The starting design was a nanobody of 123 residues, modelled against holo-ACP synthase from Archangiaceae.

Target sequence: MRLVGHGIDIVEVGRIRDLLATSREDFEPAWFTSVEQEAARQHPDPAAFYARRHAAKEAVLKALGTGLTQDIAPIDVEIQAQESGAPVVVLSGGALAVAKQLGIRRWLLSISDTEHLAIASALALQDDS

Starting nanobody: QVQLQESGGGLVQAGGSLRLSCTASGRPFSIRMMGWFRQAPGKDREFVAAIRWYGGKADNAGSVKGRFTISRDNAKNTVYLQMNSLKPEDTAVYYCAATDSEYTSFRYAAVYWGQGTQVTVSS

Modelled complex:
């Protein structure tokens, strides 16, 4: 396995909470898949849950090296949880297309948080050539 | 909380120019990209232009490429849309928008919206 991309991002939980309170109709469907929205409803603090997902999506997209000109939506990156609680990256749409072009075969994702901040680190891996 | 205020819209003859401004207030340091959408009567809202707040990389829709230029003034928390060689089909309500995302397409990530400013291009 060869490392070909790395992204890190930090998000204020309070900013996500404000977006949910004032702009939910634009923010929630633009940024989170239906799977993620359902999981957020089961969480005792949906803003913290969403902040972790937001940070993770940004970290993944940074590791892909994507920019303004690419046709990538935030919902192209879905963050799921394994039974262990470990986060898993699932790509679709434009994000998947870029990952395939780059030969990315595997993701390593780590998320940490406090009451006020969420941070995510994403590593993109390809097979040894 | 981020608030966006547009200005500079109006009536202009075809071939003319206008400059739109959008100023962010509240928590402007959380903005990563700003830009413009427009909506003509009876049409869907469409992307016009966006710029990264840091680094200044810009993107324009193909329909306005070469005619419109987006720029920013970070000290004033303001983005500008310089619209040259205006055509009647540019007539629309122009909306300022912003996102806290840096690495997604602005077309899908905008979450803060201004109230809109009318641009009318007469023949």
């Amino acid at each position: 396995m060869r490392l070909v991309g790395h992204g890190i991002d930090i998000v204020e939980v309070g900013r996500i909470r404000d977006l949910l309170a004032t702009s939910r109709e634009d923010f929630e469907p633009a940024w989170f898949t239906s799977v993620e929205q359902e999981a957020a409803r089961q969480h005792p603090d949906p803003a913290a849950f969403y902040a972790r997902r937001h940070a993770a999506k940004e970290a993944v997209l940074k590791a892909l090296g994507t920019g303004l000109t690419q046709d990538i939506a935030p919902i192209d990156v879905e963050i799921q949880a394994q039974e262990s609680g470990a986060p898993v990256v699932v790509l679709s749409g434009g994000a998947l297309a870029v990952a395939k072009q780059l030969g990315i075969r595997r993701w390593l994702l780590s998320i940490s948080d406090t009451e006020h901040l969420a941070i995510a680190s994403a590593l993109a891996l390809q097979d040894d050539s | 909380q981020v608030q966006l205020q547009e200005s500079g819209g109006g009536l202009v003859q075809a071939g003319g120019s206008l400059r739109l401004s959008c100023t962010a207030s509240g928590r402007p340091f959380s903005i990563r990209m700003m830009g413009w959408f427009r909506q003509a009567p009876g049409k869907d809202r469409e992307f016009v232009a966006a710029i990264r707040w840091y680094g200044g990389k810009a993107d324009n829709a193909g329909s306005v490429k070469g005619r419109f230029t987006i720029s920013r003034d970070n000290a004033k928390n303001t983005v500008y849309l310089q619209m040259n060689s205006l055509k009647p089909e540019d007539t629309a309500v122009y909306y300022c928008a912003a996102t806290d995302s840096e690495y997604t397409s602005f077309r899908y990530a905008a979450v803060y919206w201004g109230q809109g400013t009318q641009v009318t291009v007469s023949s």

All structures and changes in binding described here were computed, and none was measured at the bench. Residues are numbered sequentially along each chain, not by an antibody scheme.

The nanobody's third binding loop, CDR3, lay across several target helices and the target loop from Thr66 to Ala73. Binder Asp100 and Ser101 met the charged target residues Arg15 and Glu58, while binder Tyr103, Thr104 and Val111 covered more hydrophobic surface. To either side, CDR1 paired its Arg27 with target Glu12 and Asp18, and CDR2 leaned on target Leu68. This design was the first baseline, meaning the best design so far, on which each round's mutations were made.

## Round 1: Positions 52 and 59

With binder arginine 52 changed to phenylalanine and aspartate 59 to leucine, the predicted strength of binding persisted. Phe52 rested on target Leu68 as the arginine had, and Leu59 reached target Leu68 and Thr69, where the aspartate had only grazed Leu68. The added hydrophobic contact brought no evident benefit, and the baseline stayed.

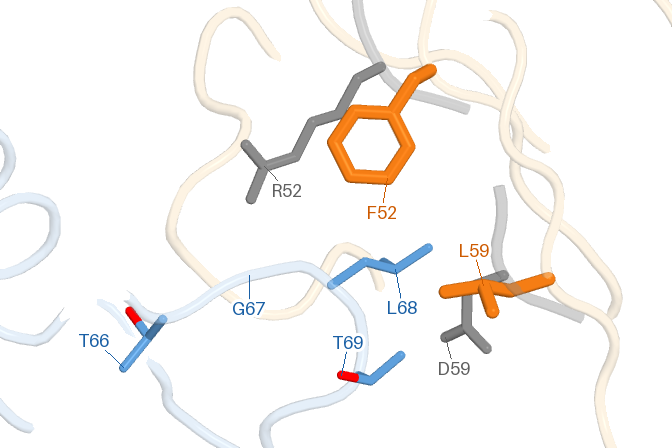
Arginine 52 to phenylalanine and aspartate 59 to leucine, with old side chains in gray, new ones in orange, and target residues Thr66 to Thr69 in blue. Here and below, any dashes link polar atoms that lie close in one sampled model; some don't hold up in repeat predictions, and the text doesn't count them.

## Round 2: Positions 103 and 105

Changing tyrosine 103 to leucine and serine 105 to arginine gave an estimated affinity below the baseline's. Tyr103 had lain against target Leu61 and Lys62 with a backbone hydrogen bond to Thr66, and Ser105 had bonded backbone to backbone with target Ile72. The variant could not be placed reliably. Losing the ring, crowding the target loop, or both may have been responsible.

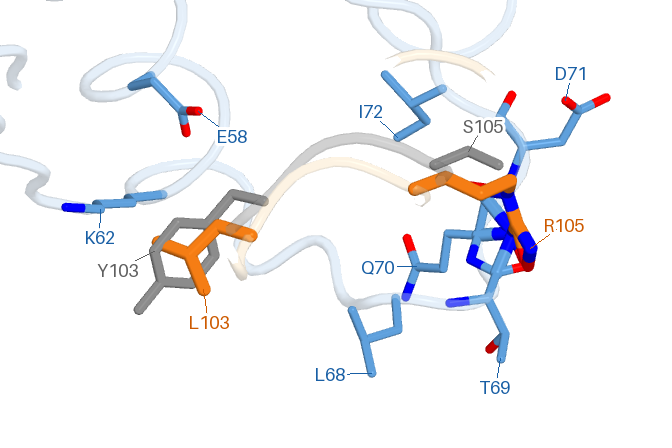
Tyrosine 103 to leucine and serine 105 to arginine, near target Glu58, Lys62 and Ile72.

## Round 3: Position 108

Tyrosine 108 to arginine was tried, and modelled binding held steady. A hydrogen bond to target Asp71 became a salt bridge, and contact with target Ala73 remained. One polar partner for Asp71 apparently served about as well as the other. The tyrosine was retained.

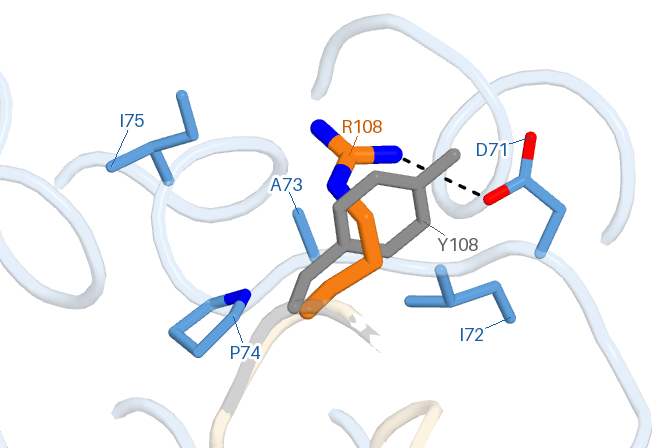
Tyrosine 108 to arginine, beside target Asp71, Ile72 and Ala73.

## Round 4: Positions 58 and 59

Given alanine 58 to tryptophan and aspartate 59 to lysine, the nanobody was expected to bind no differently. Both positions only skimmed target Leu68 before and after, which may explain why added bulk and a reversed charge mattered so little. Binder Arg107 gained a salt bridge to target Asp71, but the baseline stood.

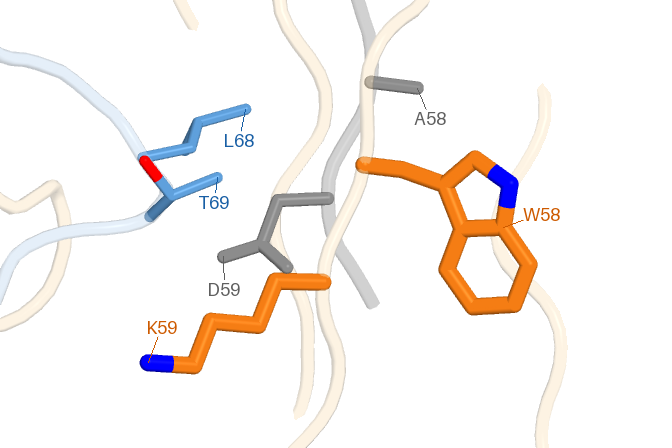
Alanine 58 to tryptophan and aspartate 59 to lysine, with target Leu68 and Thr69.

## Round 5: Positions 103 and 104

Following tyrosine 103 to arginine and threonine 104 to glutamine, predicted binding was sharply reduced. The original pair had covered target Leu61, Lys62 and Pro74, and no dependable pose emerged without them. Long polar side chains probably suited this patch poorly, particularly a positive one near Lys62, though neither mutation was tested alone.

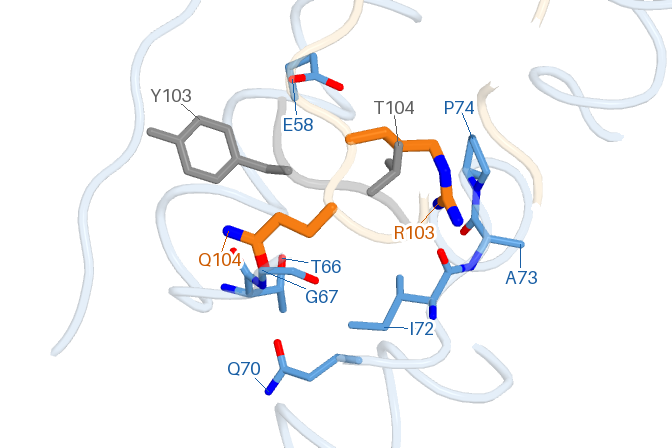
Tyrosine 103 to arginine and threonine 104 to glutamine, laid onto the earlier pose near target Glu58, Thr66 and Pro74.

## Round 6: Positions 59 and 103

For aspartate 59 to valine with tyrosine 103 to phenylalanine, the computed result was parity with the baseline. Val59 remained at the fringe, while Phe103 preserved the contacts with target Leu61 and Lys62 and the backbone bond to Thr66. Neither mutation was kept, but the result suggested that the ring could do the work at 103 without its hydroxyl.

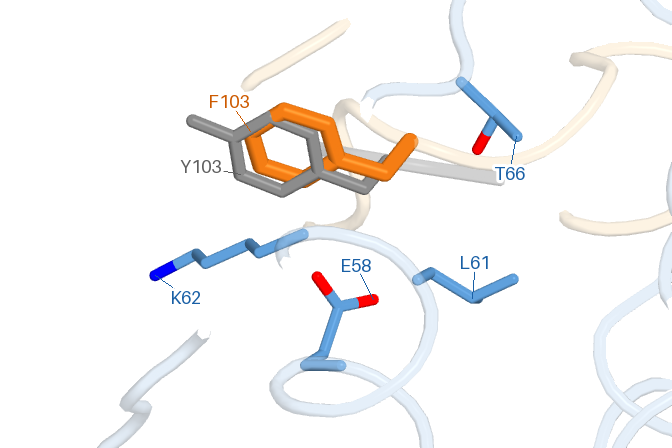
Tyrosine 103 to phenylalanine, among target Glu58, Leu61, Lys62 and Thr66.

## Round 7: Position 101

With serine 101 changed to proline, the predicted strength of binding shrank. The serine had touched target Trp31 and hydrogen-bonded to Glu58, whereas the variant's placement was uncertain. Proline cannot donate a hydrogen bond and also restricts the backbone, and either property could have unsettled CDR3.

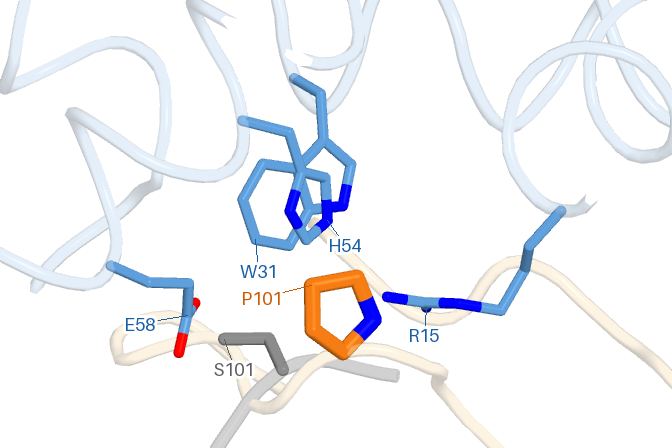
Serine 101 to proline, laid onto the earlier pose beside target Trp31, His54 and Glu58.

## Round 8: Position 52

Changing arginine 52 to isoleucine gave an estimated affinity above the baseline's, and the mutation was carried forward. Ile52 still met target Leu68, and binder Asp59 now settled against that leucine too. A compact, branched hydrocarbon plausibly fitted there better than a long charged chain. Hydrophobicity alone seemed insufficient, since phenylalanine had brought no gain in round 1, albeit alongside another mutation.

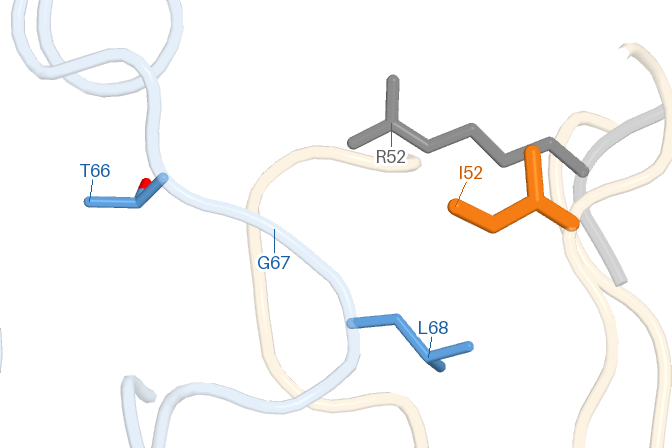
Arginine 52 to isoleucine, next to target Thr66, Gly67 and Leu68.

## Round 9: Positions 108 and 110

Tyrosine 108 to histidine and alanine 110 to leucine were tried together, and modelled binding dropped steeply. Tyr108 had engaged target Asp71 and Ala73, while Ala110 had hardly reached target Asp26. Histidine may have been too short or leucine too bulky, but without a trustworthy pose the cause remained open.

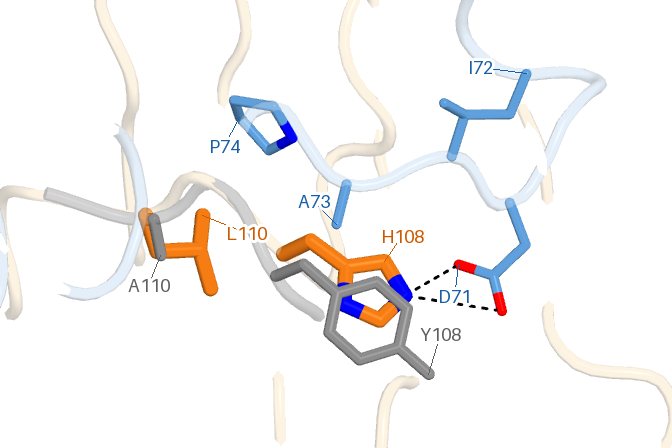
Tyrosine 108 to histidine and alanine 110 to leucine, with target Asp71 to Pro74.

## Round 10: Positions 57 and 105

Given lysine 57 to histidine and serine 105 to tryptophan, the nanobody was expected to bind far worse. In the baseline, Lys57 only brushed target Leu68 and Thr69, while Ser105 held the backbone of target Ile72. The variant had no reliable placement. As in round 2, a large residue at 105 may have forced the backbones apart, though the accompanying mutation could have contributed.

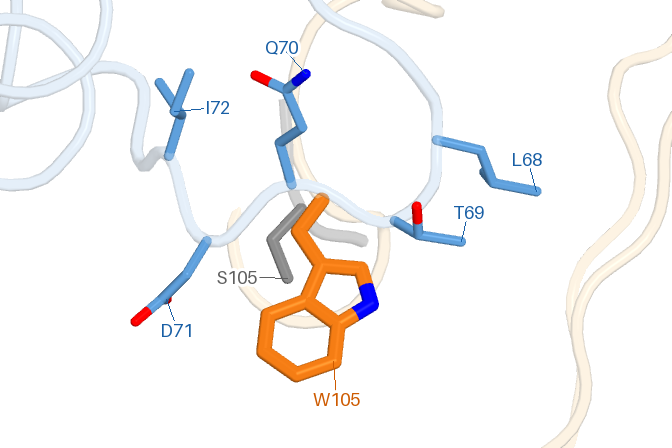
Serine 105 to tryptophan, near target Leu68, Gln70 and Ile72.

## Round 11: Positions 100 and 111

Following aspartate 100 to glutamate and valine 111 to isoleucine, predicted binding was essentially unaltered. The longer Glu100 kept the salt bridge to target Arg15 but lost its packing there and the hydrogen bond to target His54. Ile111 sat on target Leu19 and Phe27, as valine had. The pair was not adopted.

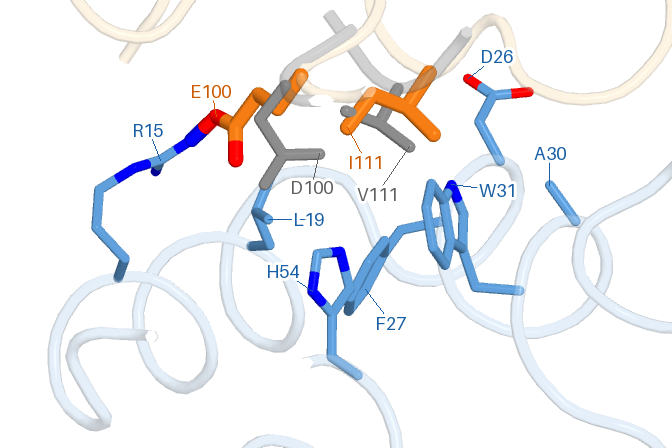
Aspartate 100 to glutamate and valine 111 to isoleucine, with target Arg15, Leu19, Phe27 and His54.

## Round 12: Positions 30 and 105

For serine 30 to methionine with serine 105 to alanine, computed binding was level with the baseline, which stayed in place. Met30, in CDR1, made fuller contact with target Arg15. Ala105 preserved the backbone bond to target Ile72, suggesting that a small residue could serve here without a hydroxyl.

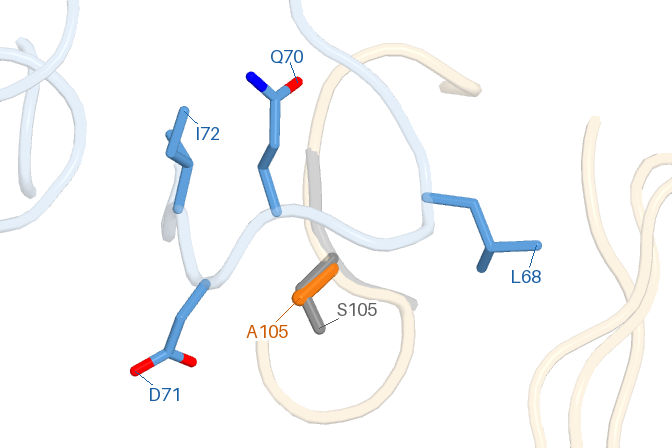
Serine 105 to alanine, beside target Gln70, Asp71 and Ile72.

## Round 13: Position 111

With valine 111 changed to isoleucine alone, the predicted strength of binding grew, and this became the baseline. The partners were still target Leu19 and Phe27, so the extra carbon probably filled that hydrophobic space more snugly. By inference, Glu100 had cancelled this benefit in round 11: a neutral pair can conceal opposing effects.

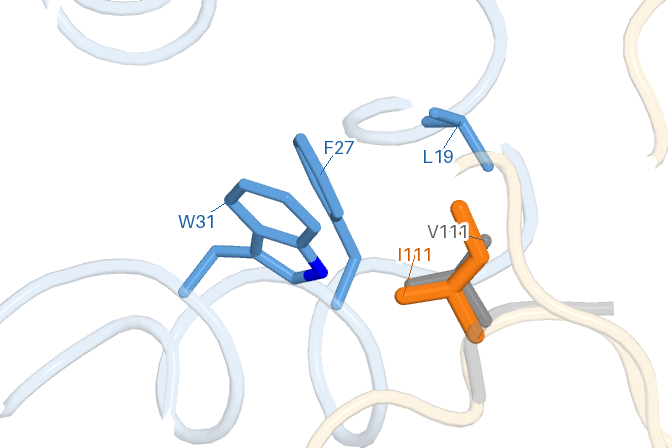
Valine 111 to isoleucine, near target Leu19, Phe27 and Trp31.

## Round 14: Positions 30 and 101

Changing serine 30 to tyrosine and serine 101 to threonine gave a higher estimated affinity than the baseline, and both were kept. Tyr30 lay against target Arg15 and added a hydrogen bond to Glu12. Thr101, still bearing a hydroxyl, maintained the contacts with target Trp31 and Glu58. Nearby, binder Asp100 gained a hydrogen bond to Trp31. The credit could not be divided between the mutations.

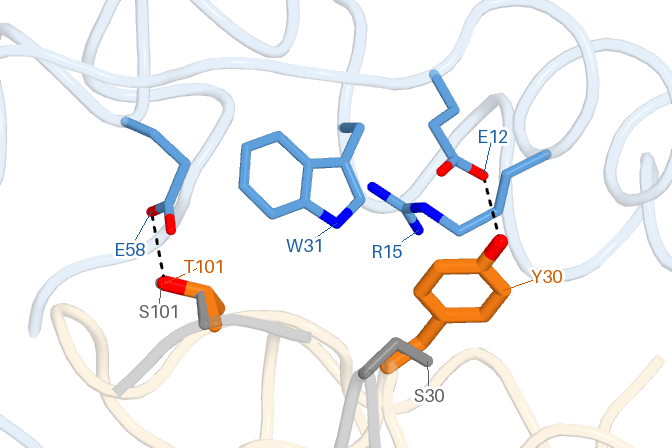
Serine 30 to tyrosine and serine 101 to threonine, with target Glu12, Arg15, Trp31 and Glu58.

## Round 15: Positions 55 and 112

Glycine 55 to aspartate and tyrosine 112 to phenylalanine were tried, and modelled binding rose, so both entered the baseline. Position 55, in CDR2, had no consistent target contact in either form, and Phe112 met target Leu19 as tyrosine had. Among other shifts, binder Asp100 moved its packing from target Arg15 to Trp31, and binder Tyr30 lost its bond to target Glu12. These contacts did not clearly explain the gain.

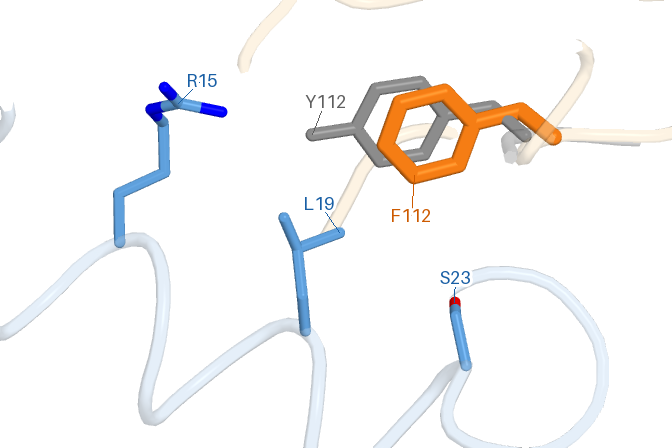
Tyrosine 112 to phenylalanine, beside target Arg15, Leu19 and Ser23.

## Round 16: Positions 100 and 108

Given aspartate 100 to glutamate and tyrosine 108 to arginine, the nanobody was expected to bind worse. Glu100 retained the links to target Arg15, Trp31 and His54, and Arg108 formed salt bridges with target Asp71 and Asp76. However, binder Ala109, Ile111 and Trp113 lost contact with target Pro74, Leu19 and Asp26, respectively. The new side chains may have displaced the end of CDR3, costing more in packing than the charge pairs repaid.

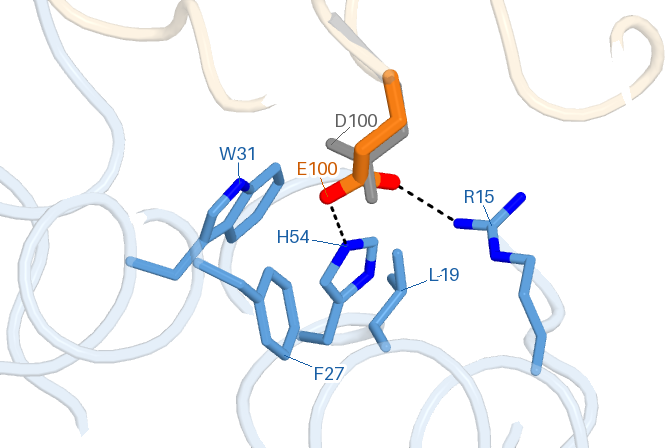
Aspartate 100 to glutamate, among target Arg15, Leu19, Trp31 and His54.

## Round 17: Position 101

Following threonine 101 to lysine, predicted binding was greatly reduced. Threonine had fitted against target Trp31 while bonding to Glu58, and the variant could not be positioned with confidence. Lysine might seem a natural partner for glutamate, but it was probably too long for this space.

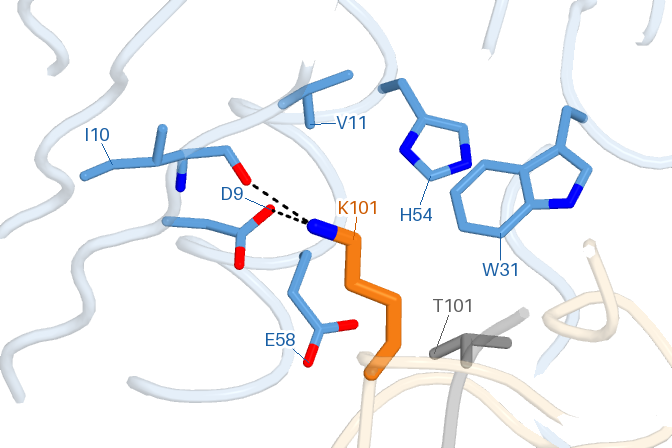
Threonine 101 to lysine, near target Asp9, Trp31, His54 and Glu58.

## The best design and its lessons

The best design came from round 15 and was predicted to bind far better than the start, with a confidently modelled interface. It carried serine 30 to tyrosine, arginine 52 to isoleucine, glycine 55 to aspartate, serine 101 to threonine, valine 111 to isoleucine and tyrosine 112 to phenylalanine.

Final nanobody: QVQLQESGGGLVQAGGSLRLSCTASGRPFYIRMMGWFRQAPGKDREFVAAIIWYDGKADNAGSVKGRFTISRDNAKNTVYLQMNSLKPEDTAVYYCAATDTEYTSFRYAAIFWGQGTQVTVSS

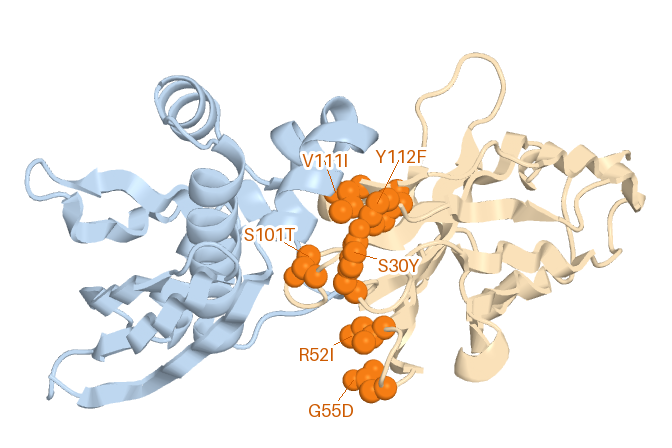
The whole final complex, with the target pale blue, the binder pale orange, and side chains that differ from the start as orange spheres.

The predictions favored an interface carried by CDR3 and refined there by conservative changes. They preferred aspartate at binder position 100, facing target Arg15 and His54, and a small hydroxyl-bearing residue at 101, between target Trp31 and Glu58. They supported keeping an aromatic ring at 103 and threonine at 104 over target Leu61, a small residue at 105 against the backbone of target Ile72, and tyrosine at 108 beside target Asp71.

The clearest predicted gains from single mutations came from isoleucine, at binder position 52 against target Leu68 and at 111 against target Leu19 and Phe27. Binder Tyr30 with Thr101, and Asp55 with Phe112, were favored as pairs, while position 59 tolerated varied chemistry without benefit.

The predictions argued against proline or lysine at binder position 101. Less certainly, because the mutations came in pairs, they disfavored losing the ring at 103, adding bulk at 104 or 105, and combining His108 with Leu110. Extra salt bridges brought no predicted gain, and the favored designs were those that kept CDR3 closely fitted to the target.